# A nanobody against an HTH HARE-type domain

The target was an HTH HARE-type domain-containing protein from Pseudomonadota, and the sequence used may represent only one domain of it. Its site joined one face of a helix to a neighbouring pair of strands and the loop between them.

Target sequence: MLVKGQYMTWNRQKSDLEAMMVKVLKKKKKALSLGEVVSAIQKMEPAAFSGKTPTNSLYSIVYRREKRRVENGKQPLFSIEKERNAALYSLNPKCKEIP

Starting nanobody (VHH): DVQLVESGGGLVQPGGSLRLSCAASGFTFDFYSMGWFRQAPGKEREFIGGINGFGSSTYYAVSVKGRFTISRDNSKNTLYLQMNSLRPEDTAVYYCAAYDPFRTFRRSNVDYWGQGTLVTVSS

Computed backbone of the complex, before any changes:
Amino acid sequence: MLVKGQYMTWNRQKSDLEAMMVKVLKKKKKALSLGEVVSAIQKMEPAAFSGKTPTNSLYSIVYRREKRRVENGKQPLFSIEKERNAALYSLNPKCKEIP
Amino acid sequence: DVQLVESGGGLVQPGGSLRLSCAASGFTFDFYSMGWFRQAPGKEREFIGGINGFGSSTYYAVSVKGRFTISRDNSKNTLYLQMNSLRPEDTAVYYCAAYDPFRTFRRSNVDYWGQGTLVTVSS
């Protein structure tokens, strides 16, 4: 437990953003852009993002963790459908570690 | 050192078929989305299509849809372009491209380019 419970509450969203993305994608019936995921996270947890660039923050966490998973021979958590002007995320049906 | 090396280009008759390969090294191939571009003399480099690194989802430009097929073999770090029903307007240098896995197939999102392989469609 840290010095202030309020401080832990205000800063915890950094470590849980990927988990929140998983929750959002489990509830939705369609693939979402990263911006749509951020918006859905913010509706669910208004204090989830502390900075001014929430899409970049989510991108950095997801990119880094997914790259590590693939480098370690694991399935990624997310599947992405790409078009010329769209990149849409869903849960990877091949990943057995999605809670 | 990232390398993308295209091969399989050559001379082919109208109506013919050709299969291009792109051998990749120096990065985690499975992580990257891949694409094909082409450039005819005096023209801008044109996007042909792309393929997702983690899934088998593909996207094609209207000019080649139904004639060209993109595939990949992640165990061999190789991207393929099967070109069928070739036409003289398909004559171009064909380029392999590796994309940021989380961005769109826009050209500005290409991280690595190949050197190209020439395809000539002529009688």

All structures and outcomes described here were computed predictions, and none was tested by experiment. Residues are numbered sequentially along each chain, without an antibody numbering scheme.

The target's helix presented Y59, V62, Y63, E66, K67 and V70. Its strands contributed I80, K82 and Y89, and the connecting loop ran from E83 to A86. In the starting model, the nanobody's CDR1 lay against the helix, CDR2 reached target residues including P76 and I80, and CDR3 stretched from the helix to the loop. Each step made one substitution in the parent, meaning the best design up to that point.

## Between the helix and the strands

Step 1, F102R in CDR3, was predicted to impair binding severely. The binder's F102 had sat among target Y59, V62, Y63, E66, I80 and Y89, with its backbone hydrogen-bonded to Y89. The arginine variant could not be placed on the target with confidence. Burying a charged group among mostly nonpolar neighbours was probably too costly, even with E66 nearby, and phenylalanine was kept.

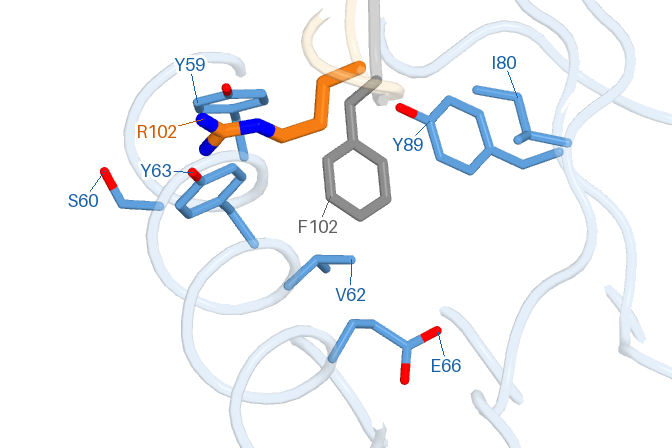
F102R laid onto the parent's pose, with the old side chain gray, the new one orange, and target residues including Y59, Y63, E66 and Y89 blue. Each close-up shows one of several predicted models, with close polar atoms joined by dashes; the text goes by what most predictions agree on, which may be fewer bonds.

In step 2, D30S in CDR1 ranked higher and became the parent. Aspartate and serine alike only grazed target V70. Elsewhere, the binder's framework residue F47 came to rest against target R84, while its F54 lost contact with V70. Removing the charge may have let the nanobody settle differently, but the contacts at position 30 did not explain the gain.

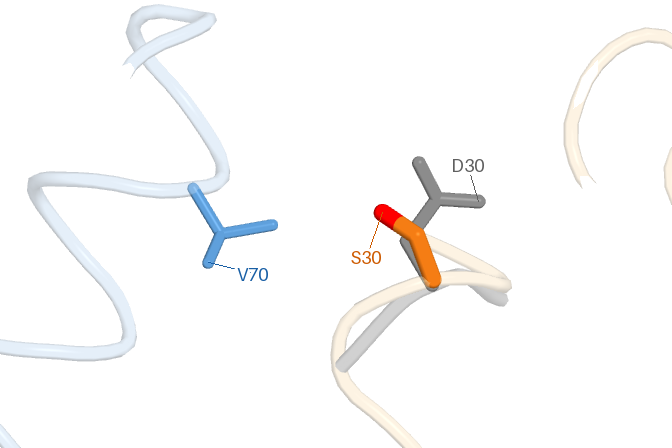
D30S beside target V70.

With F102W in step 3, predicted affinity decreased sharply. The phenyl ring had fitted between the target's helix and strands, whereas tryptophan yielded no reliable model of the complex. Because tryptophan is also aromatic and largely nonpolar, its greater bulk was the likely difficulty. The parent was unchanged.

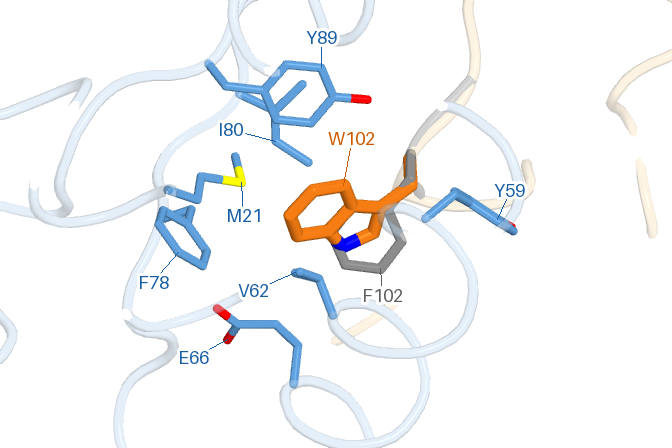
F102W among target M21, Y59, V62, E66, F78, I80 and Y89.

## CDR1 and CDR2 along the flank of the site

Step 4 introduced N52R into CDR2, and the variant was far inferior by the score. The binder's N52 had hydrogen-bonded to the backbone of target I80 in the starting design, although in this parent it made only glancing contact. With arginine, the binding arrangement became uncertain. A long, positive side chain may have lacked room or been repelled by target K82, and it was not retained.

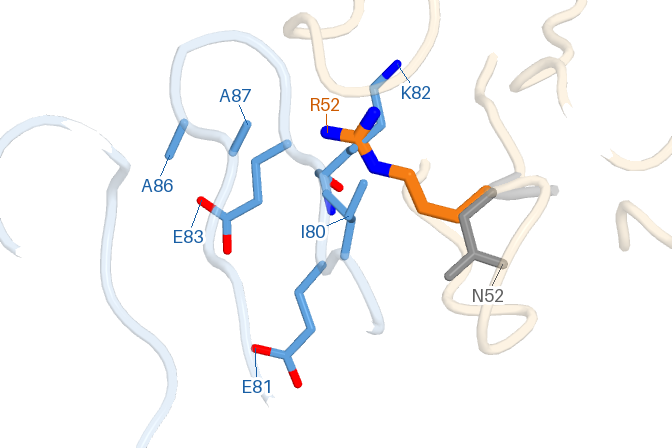
N52R laid onto the parent's pose, near target I80, E81, K82 and E83.

Predicted binding was much weaker after step 5, F31L in CDR1. The binder's F31 had lain across Y63, E66, K67 and V70 of the target's helix, and the leucine variant had no dependable placement. Glutamate and lysine offer nonpolar methylene groups below their charged tips, and a flat ring plausibly covered these and the tyrosine better than a smaller, branched side chain. F31 stayed.

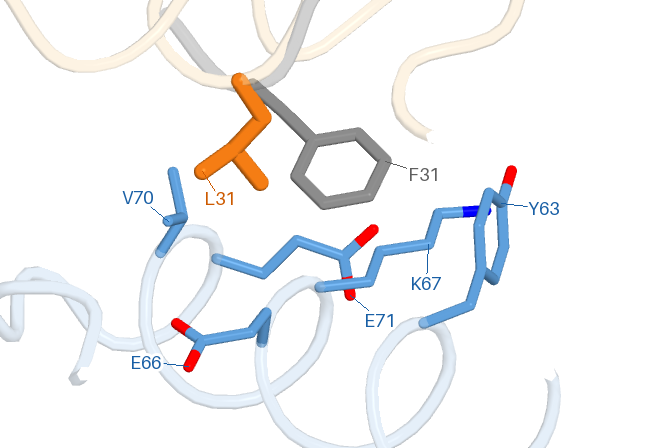
F31L laid onto the parent's pose, against target Y63, E66, K67 and V70.

Step 6, F54R in CDR2, left the ranking essentially unchanged. Phenylalanine had rested on target P76. Arginine instead hydrogen-bonded to target S79 and lay against N92, but brought its charge close to that of K94. The new polar contact may have been offset by repulsion and lost packing, and the parent kept F54.

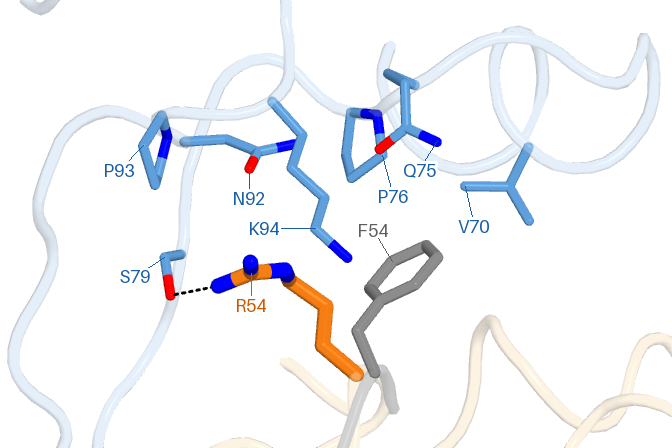
F54R with target P76, S79, N92 and K94.

## CDR3 against the strand and loop

In step 7, F105W increased predicted affinity and was carried forward alongside D30S. The binder's F105 had packed against target K82 and E83, with a main-chain hydrogen bond to the backbone of E83. Tryptophan preserved these contacts and added a hydrogen bond to the backbone of K82. An indole has an NH donor that a phenyl ring lacks, which probably suited this exposed stretch of backbone.

The surroundings adjusted as well. Binder T104 gained packing against target R84, while binder S33 lost its hydrogen bond to K82, P101 its packing against Y63, and R106 its main-chain bond to R84. The gain was therefore the net result of a rearranged set of contacts.

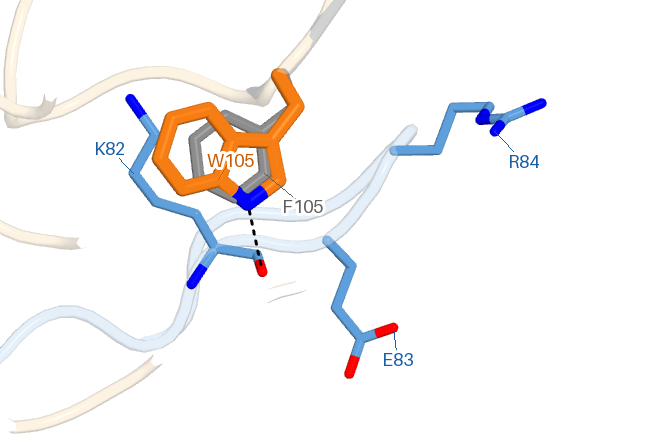
F105W beside target K82, E83 and R84.

T104Q, in step 8, ranked lower than the new parent. Threonine had nestled against target R84, N85 and A86 while hydrogen-bonding to the backbone of R84. Glutamine kept the packing but lost the bond, and the return of the bond between binder S33 and target K82 did not compensate. Threonine's short side chain appeared to hold its hydroxyl at a distance that the longer amide could not match.

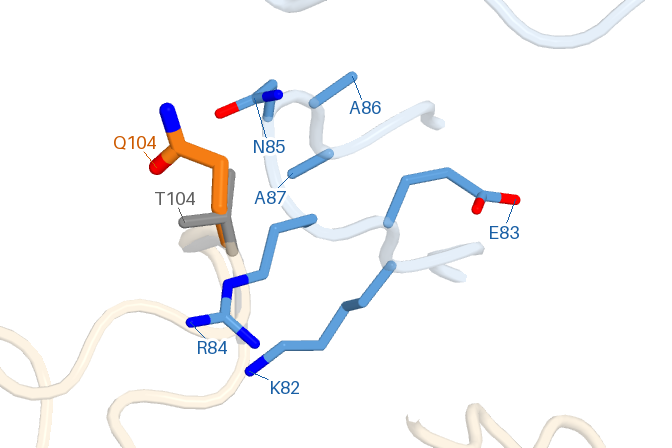
T104Q at the target loop containing R84, N85 and A86.

Step 9 made T104F, and predicted binding was far weaker. The ring touched target K82, E83, N85 and A86 but could not reproduce the hydrogen bond to R84. Binder W105 also lost its bond to the K82 backbone, and the binder's own Y59 came away from target E83. Binder S33 exchanged packing on K82 for a hydrogen bond. Bulk here seemed to disturb the neighbours in addition to removing the hydroxyl, so T104 remained.

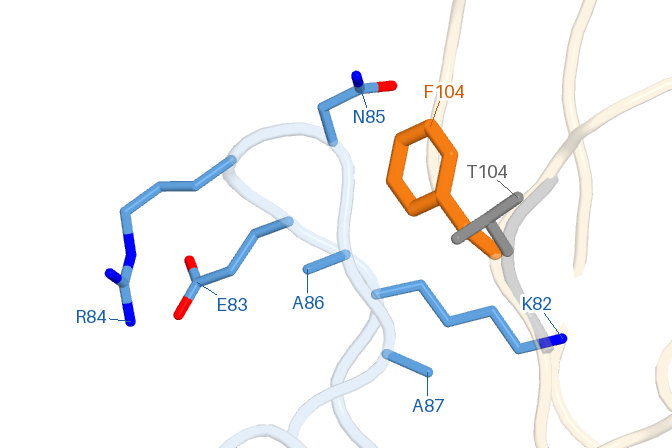
T104F with target K82, E83, N85 and A86.

## The helix face and the span of CDR3

F31W, in step 10, was predicted to impair binding. Tryptophan covered the same target residues as phenylalanine, namely Y63, E66, K67 and V70, and added a hydrogen bond to Y63. These contacts did not account for the decline, although the larger ring may have fitted the helix less comfortably. An extra hydrogen bond was no guarantee of improvement, and F31 was retained.

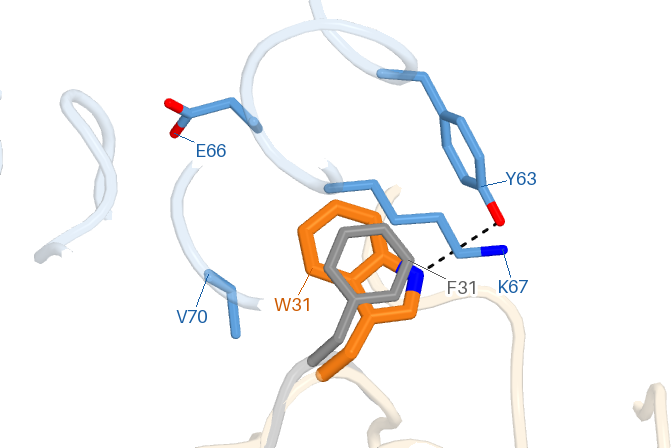
F31W against target Y63, E66, K67 and V70.

In step 11, R103M ranked far below the parent and was discarded. Both side chains lay against target Y59, and both residues hydrogen-bonded to target K82 through their backbone. The substitution removed a positive charge, but the unchanged contacts offered no explanation for so large a drop.

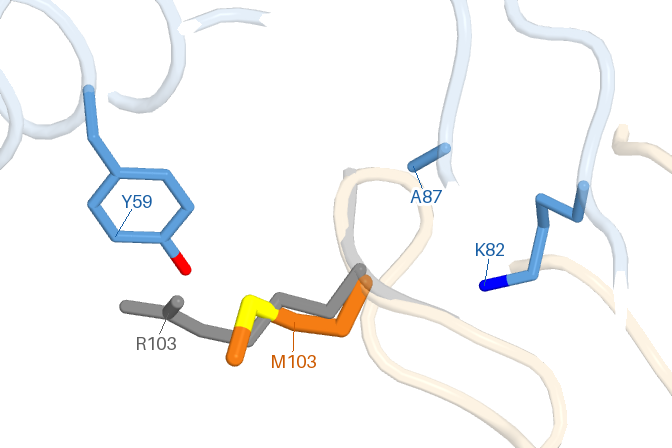
R103M near target Y59, K82 and A87.

Step 12, W105T, greatly decreased predicted affinity. Tryptophan's packing and hydrogen bonds with target K82 and E83 disappeared, and the nanobody moved so that threonine met target Y59 instead. In this orientation, binder D100 bonded to target Y63 and binder F102 reached V70 and P76. In CDR1, F31 left target Y63 and E66, and T28 left E71. The shift suggested that a large ring at position 105 helped keep CDR3 in register with the strand. The parent kept W105.

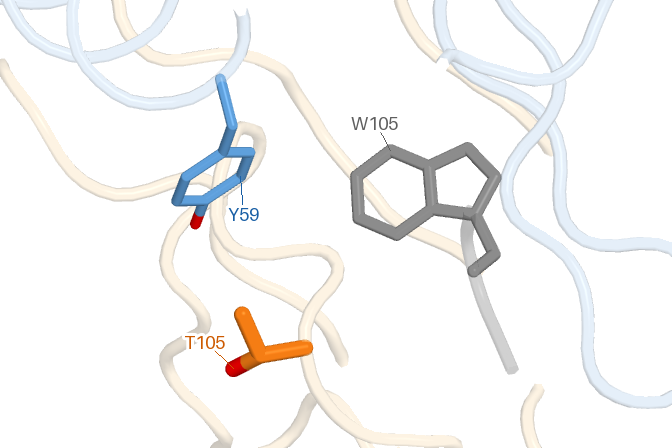
W105T beside target Y59, with the parent laid onto the new pose.

F102L, in step 13, was superior by the score and joined D30S and W105 in the parent. Leucine kept phenylalanine's contacts with target Y59, V62, Y63, I80 and Y89, along with the backbone hydrogen bond to Y89, but no longer pressed on E66. Binder T104 gained a backbone hydrogen bond to target K82. A more compact nonpolar side chain may have filled the pocket without crowding the glutamate, allowing CDR3 to sit better against the strand.

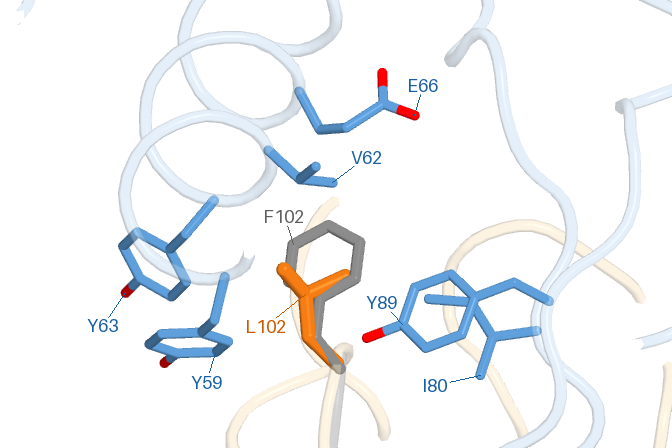
F102L among target Y59, V62, Y63, E66, I80 and Y89.

## CDR1 on the helix

Predicted binding became much weaker with F31R in step 14. The ring's contacts with target Y63, E66, K67 and V70 gave way to a complex that could not be modelled confidently. Arginine might in principle have paired with E66, but the target's helix also carried R64, K67 and R68. Loss of the ring beside this positive surface was a plausible cause, and phenylalanine remained preferable to leucine, tryptophan and arginine.

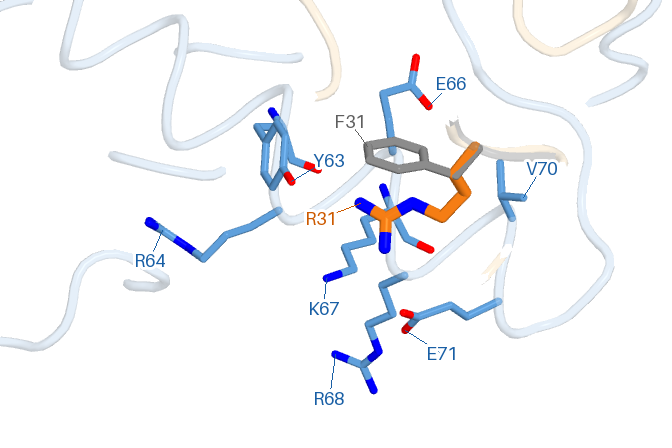
F31R laid onto the parent's pose, near target Y63, R64, E66, K67 and R68.

Step 15, Y32P, ranked far lower and was also dropped. The binder's Y32 had only brushed target Y63 and K67, yet the proline variant found no convincing position on the target. Proline restricts the backbone and lacks an amide hydrogen, so it may have distorted CDR1 and displaced the adjacent F31. The tyrosine might also have supported the nanobody's own structure.

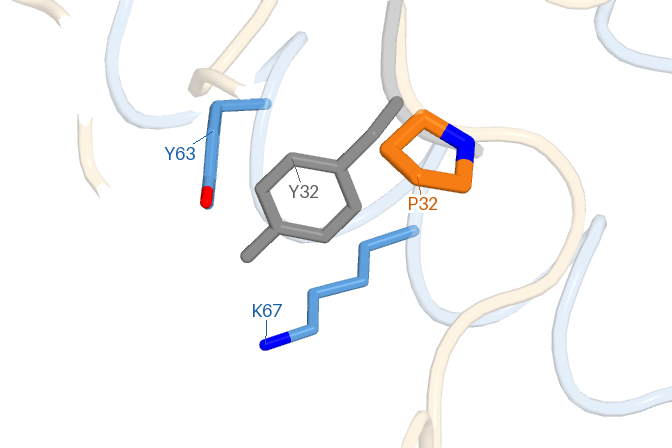
Y32P laid onto the parent's pose, with target Y63 and K67.

## CDR3 in and around the pocket

In step 16, R103L was about level with the parent by the score and was not adopted. Like arginine, leucine lay against target Y59 and kept the backbone hydrogen bond to K82, although binder T104 lost its own backbone bond to K82. A positive charge at position 103 thus appeared dispensable, at least in this parent. Methionine had been tested before L102 was introduced, so its poorer result could have reflected either the side chain or the background.

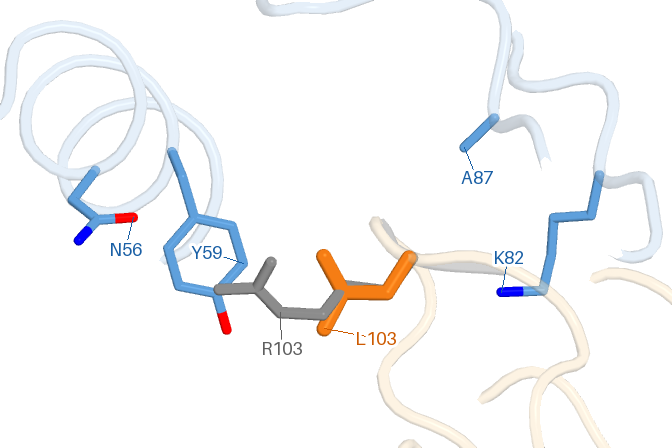
R103L near target N56, Y59, K82 and A87.

P101L, in step 17, was predicted to impair binding greatly. Proline had made only marginal contact with target Y63, I80 and K82, whereas leucine packed against I80 and formed a backbone hydrogen bond to K82. However, binder D100 lost its packing on target Y59, and T104 lost its backbone bond to K82. Proline, which was kept, probably mattered more for shaping CDR3 than for touching the target.

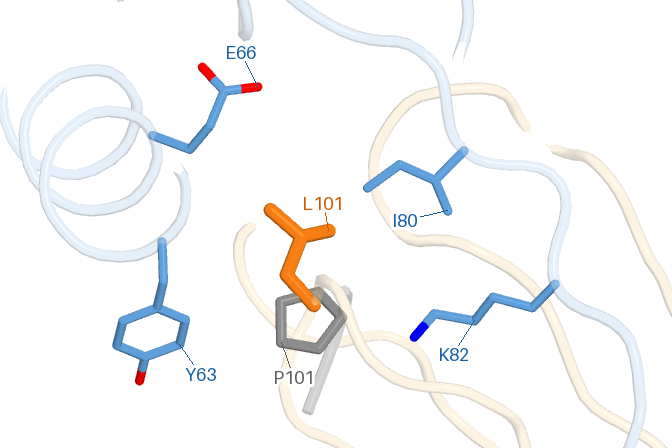
P101L with target Y63, E66, I80 and K82.

Step 18 made R103F, and predicted affinity fell steeply. Arginine's contacts with target Y59 and K82 could not be compared with new ones, because the variant's placement was unreliable. A rigid ring may have been hard to accommodate beside Y59, but that would not explain the methionine result, and no simple rule covered this position. R103 stayed.

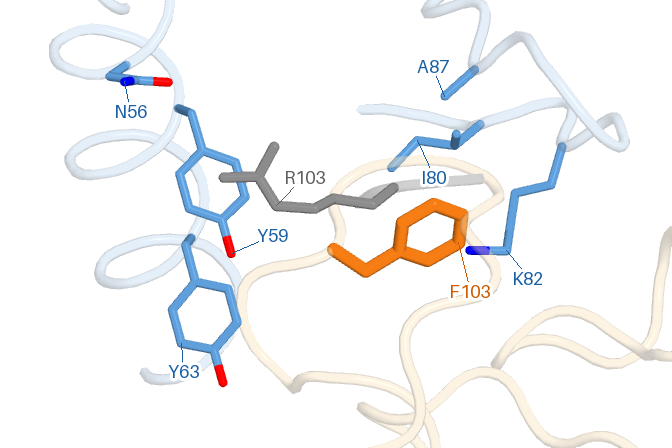
R103F laid onto the parent's pose, near target Y59, Y63, I80 and K82.

In step 19, L102W was far inferior by the score. Tryptophan retained leucine's contacts and also reached target M21, E66 and F78. Binder P101 gained packing on target Y63, while T104 lost its backbone bond to K82. As in step 3, the indole seemed too large for the pocket, and touching more of the target did not amount to a better fit.

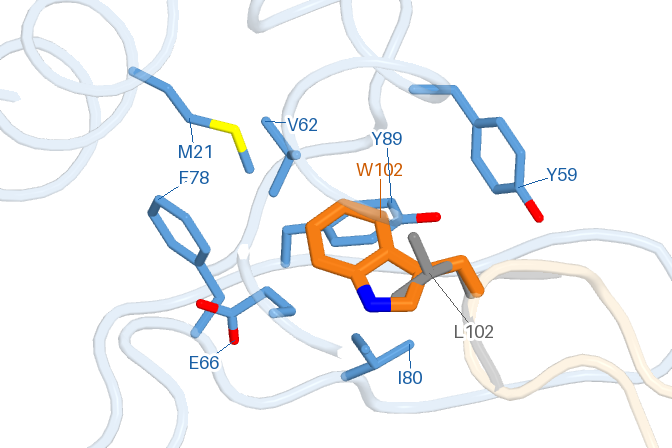
L102W among target M21, Y59, V62, E66, F78, I80 and Y89.

## The interface as a whole

The best design was the one from step 13, carrying D30S/F102L/F105W. It ranked far higher than the starting nanobody, and its interface was predicted with confidence.

Final sequence: DVQLVESGGGLVQPGGSLRLSCAASGFTFSFYSMGWFRQAPGKEREFIGGINGFGSSTYYAVSVKGRFTISRDNSKNTLYLQMNSLRPEDTAVYYCAAYDPLRTWRRSNVDYWGQGTLVTVSS

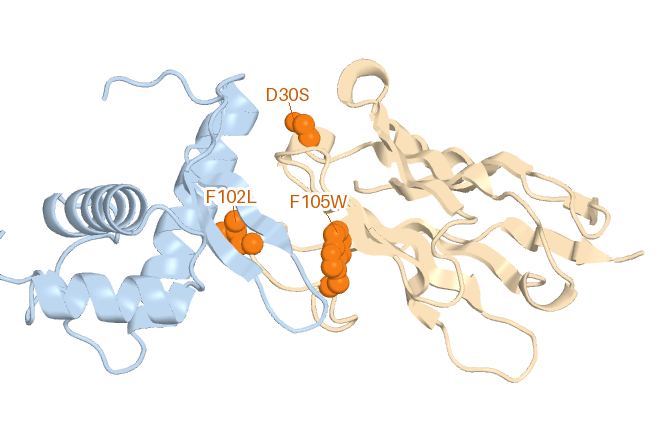
The final complex, with the target pale blue, the binder pale orange, and the side chains changed by D30S/F102L/F105W as orange spheres.

The predictions favored a binder whose CDR3 filled the pocket between helix and strands, then followed the target from K82 to A86. Binder position 102 did best with a medium-sized nonpolar side chain, with leucine ahead of phenylalanine. Position 104 favored threonine, whose hydroxyl could reach the backbone of target R84. Position 105 favored a large aromatic ring, especially tryptophan with its hydrogen-bond donor. Binder D100 and R106 flanked this segment with hydrogen bonds to target Y59 and N85, respectively, although neither was varied.

Against the helix, the predictions favored phenylalanine at binder position 31 and serine over aspartate at 30. Arginine at 54 and leucine at 103 were tolerated without benefit.

The changes to avoid, by the same predictions, were arginine at 31, 52 or 102, leucine or tryptophan at 31, tryptophan at 102, methionine or phenylalanine at 103, larger side chains at 104, and threonine at 105. Replacing P101 with leucine or putting proline at 32 was also costly, which suggested that preserving the shape of the binder's loops mattered even where they scarcely met the target.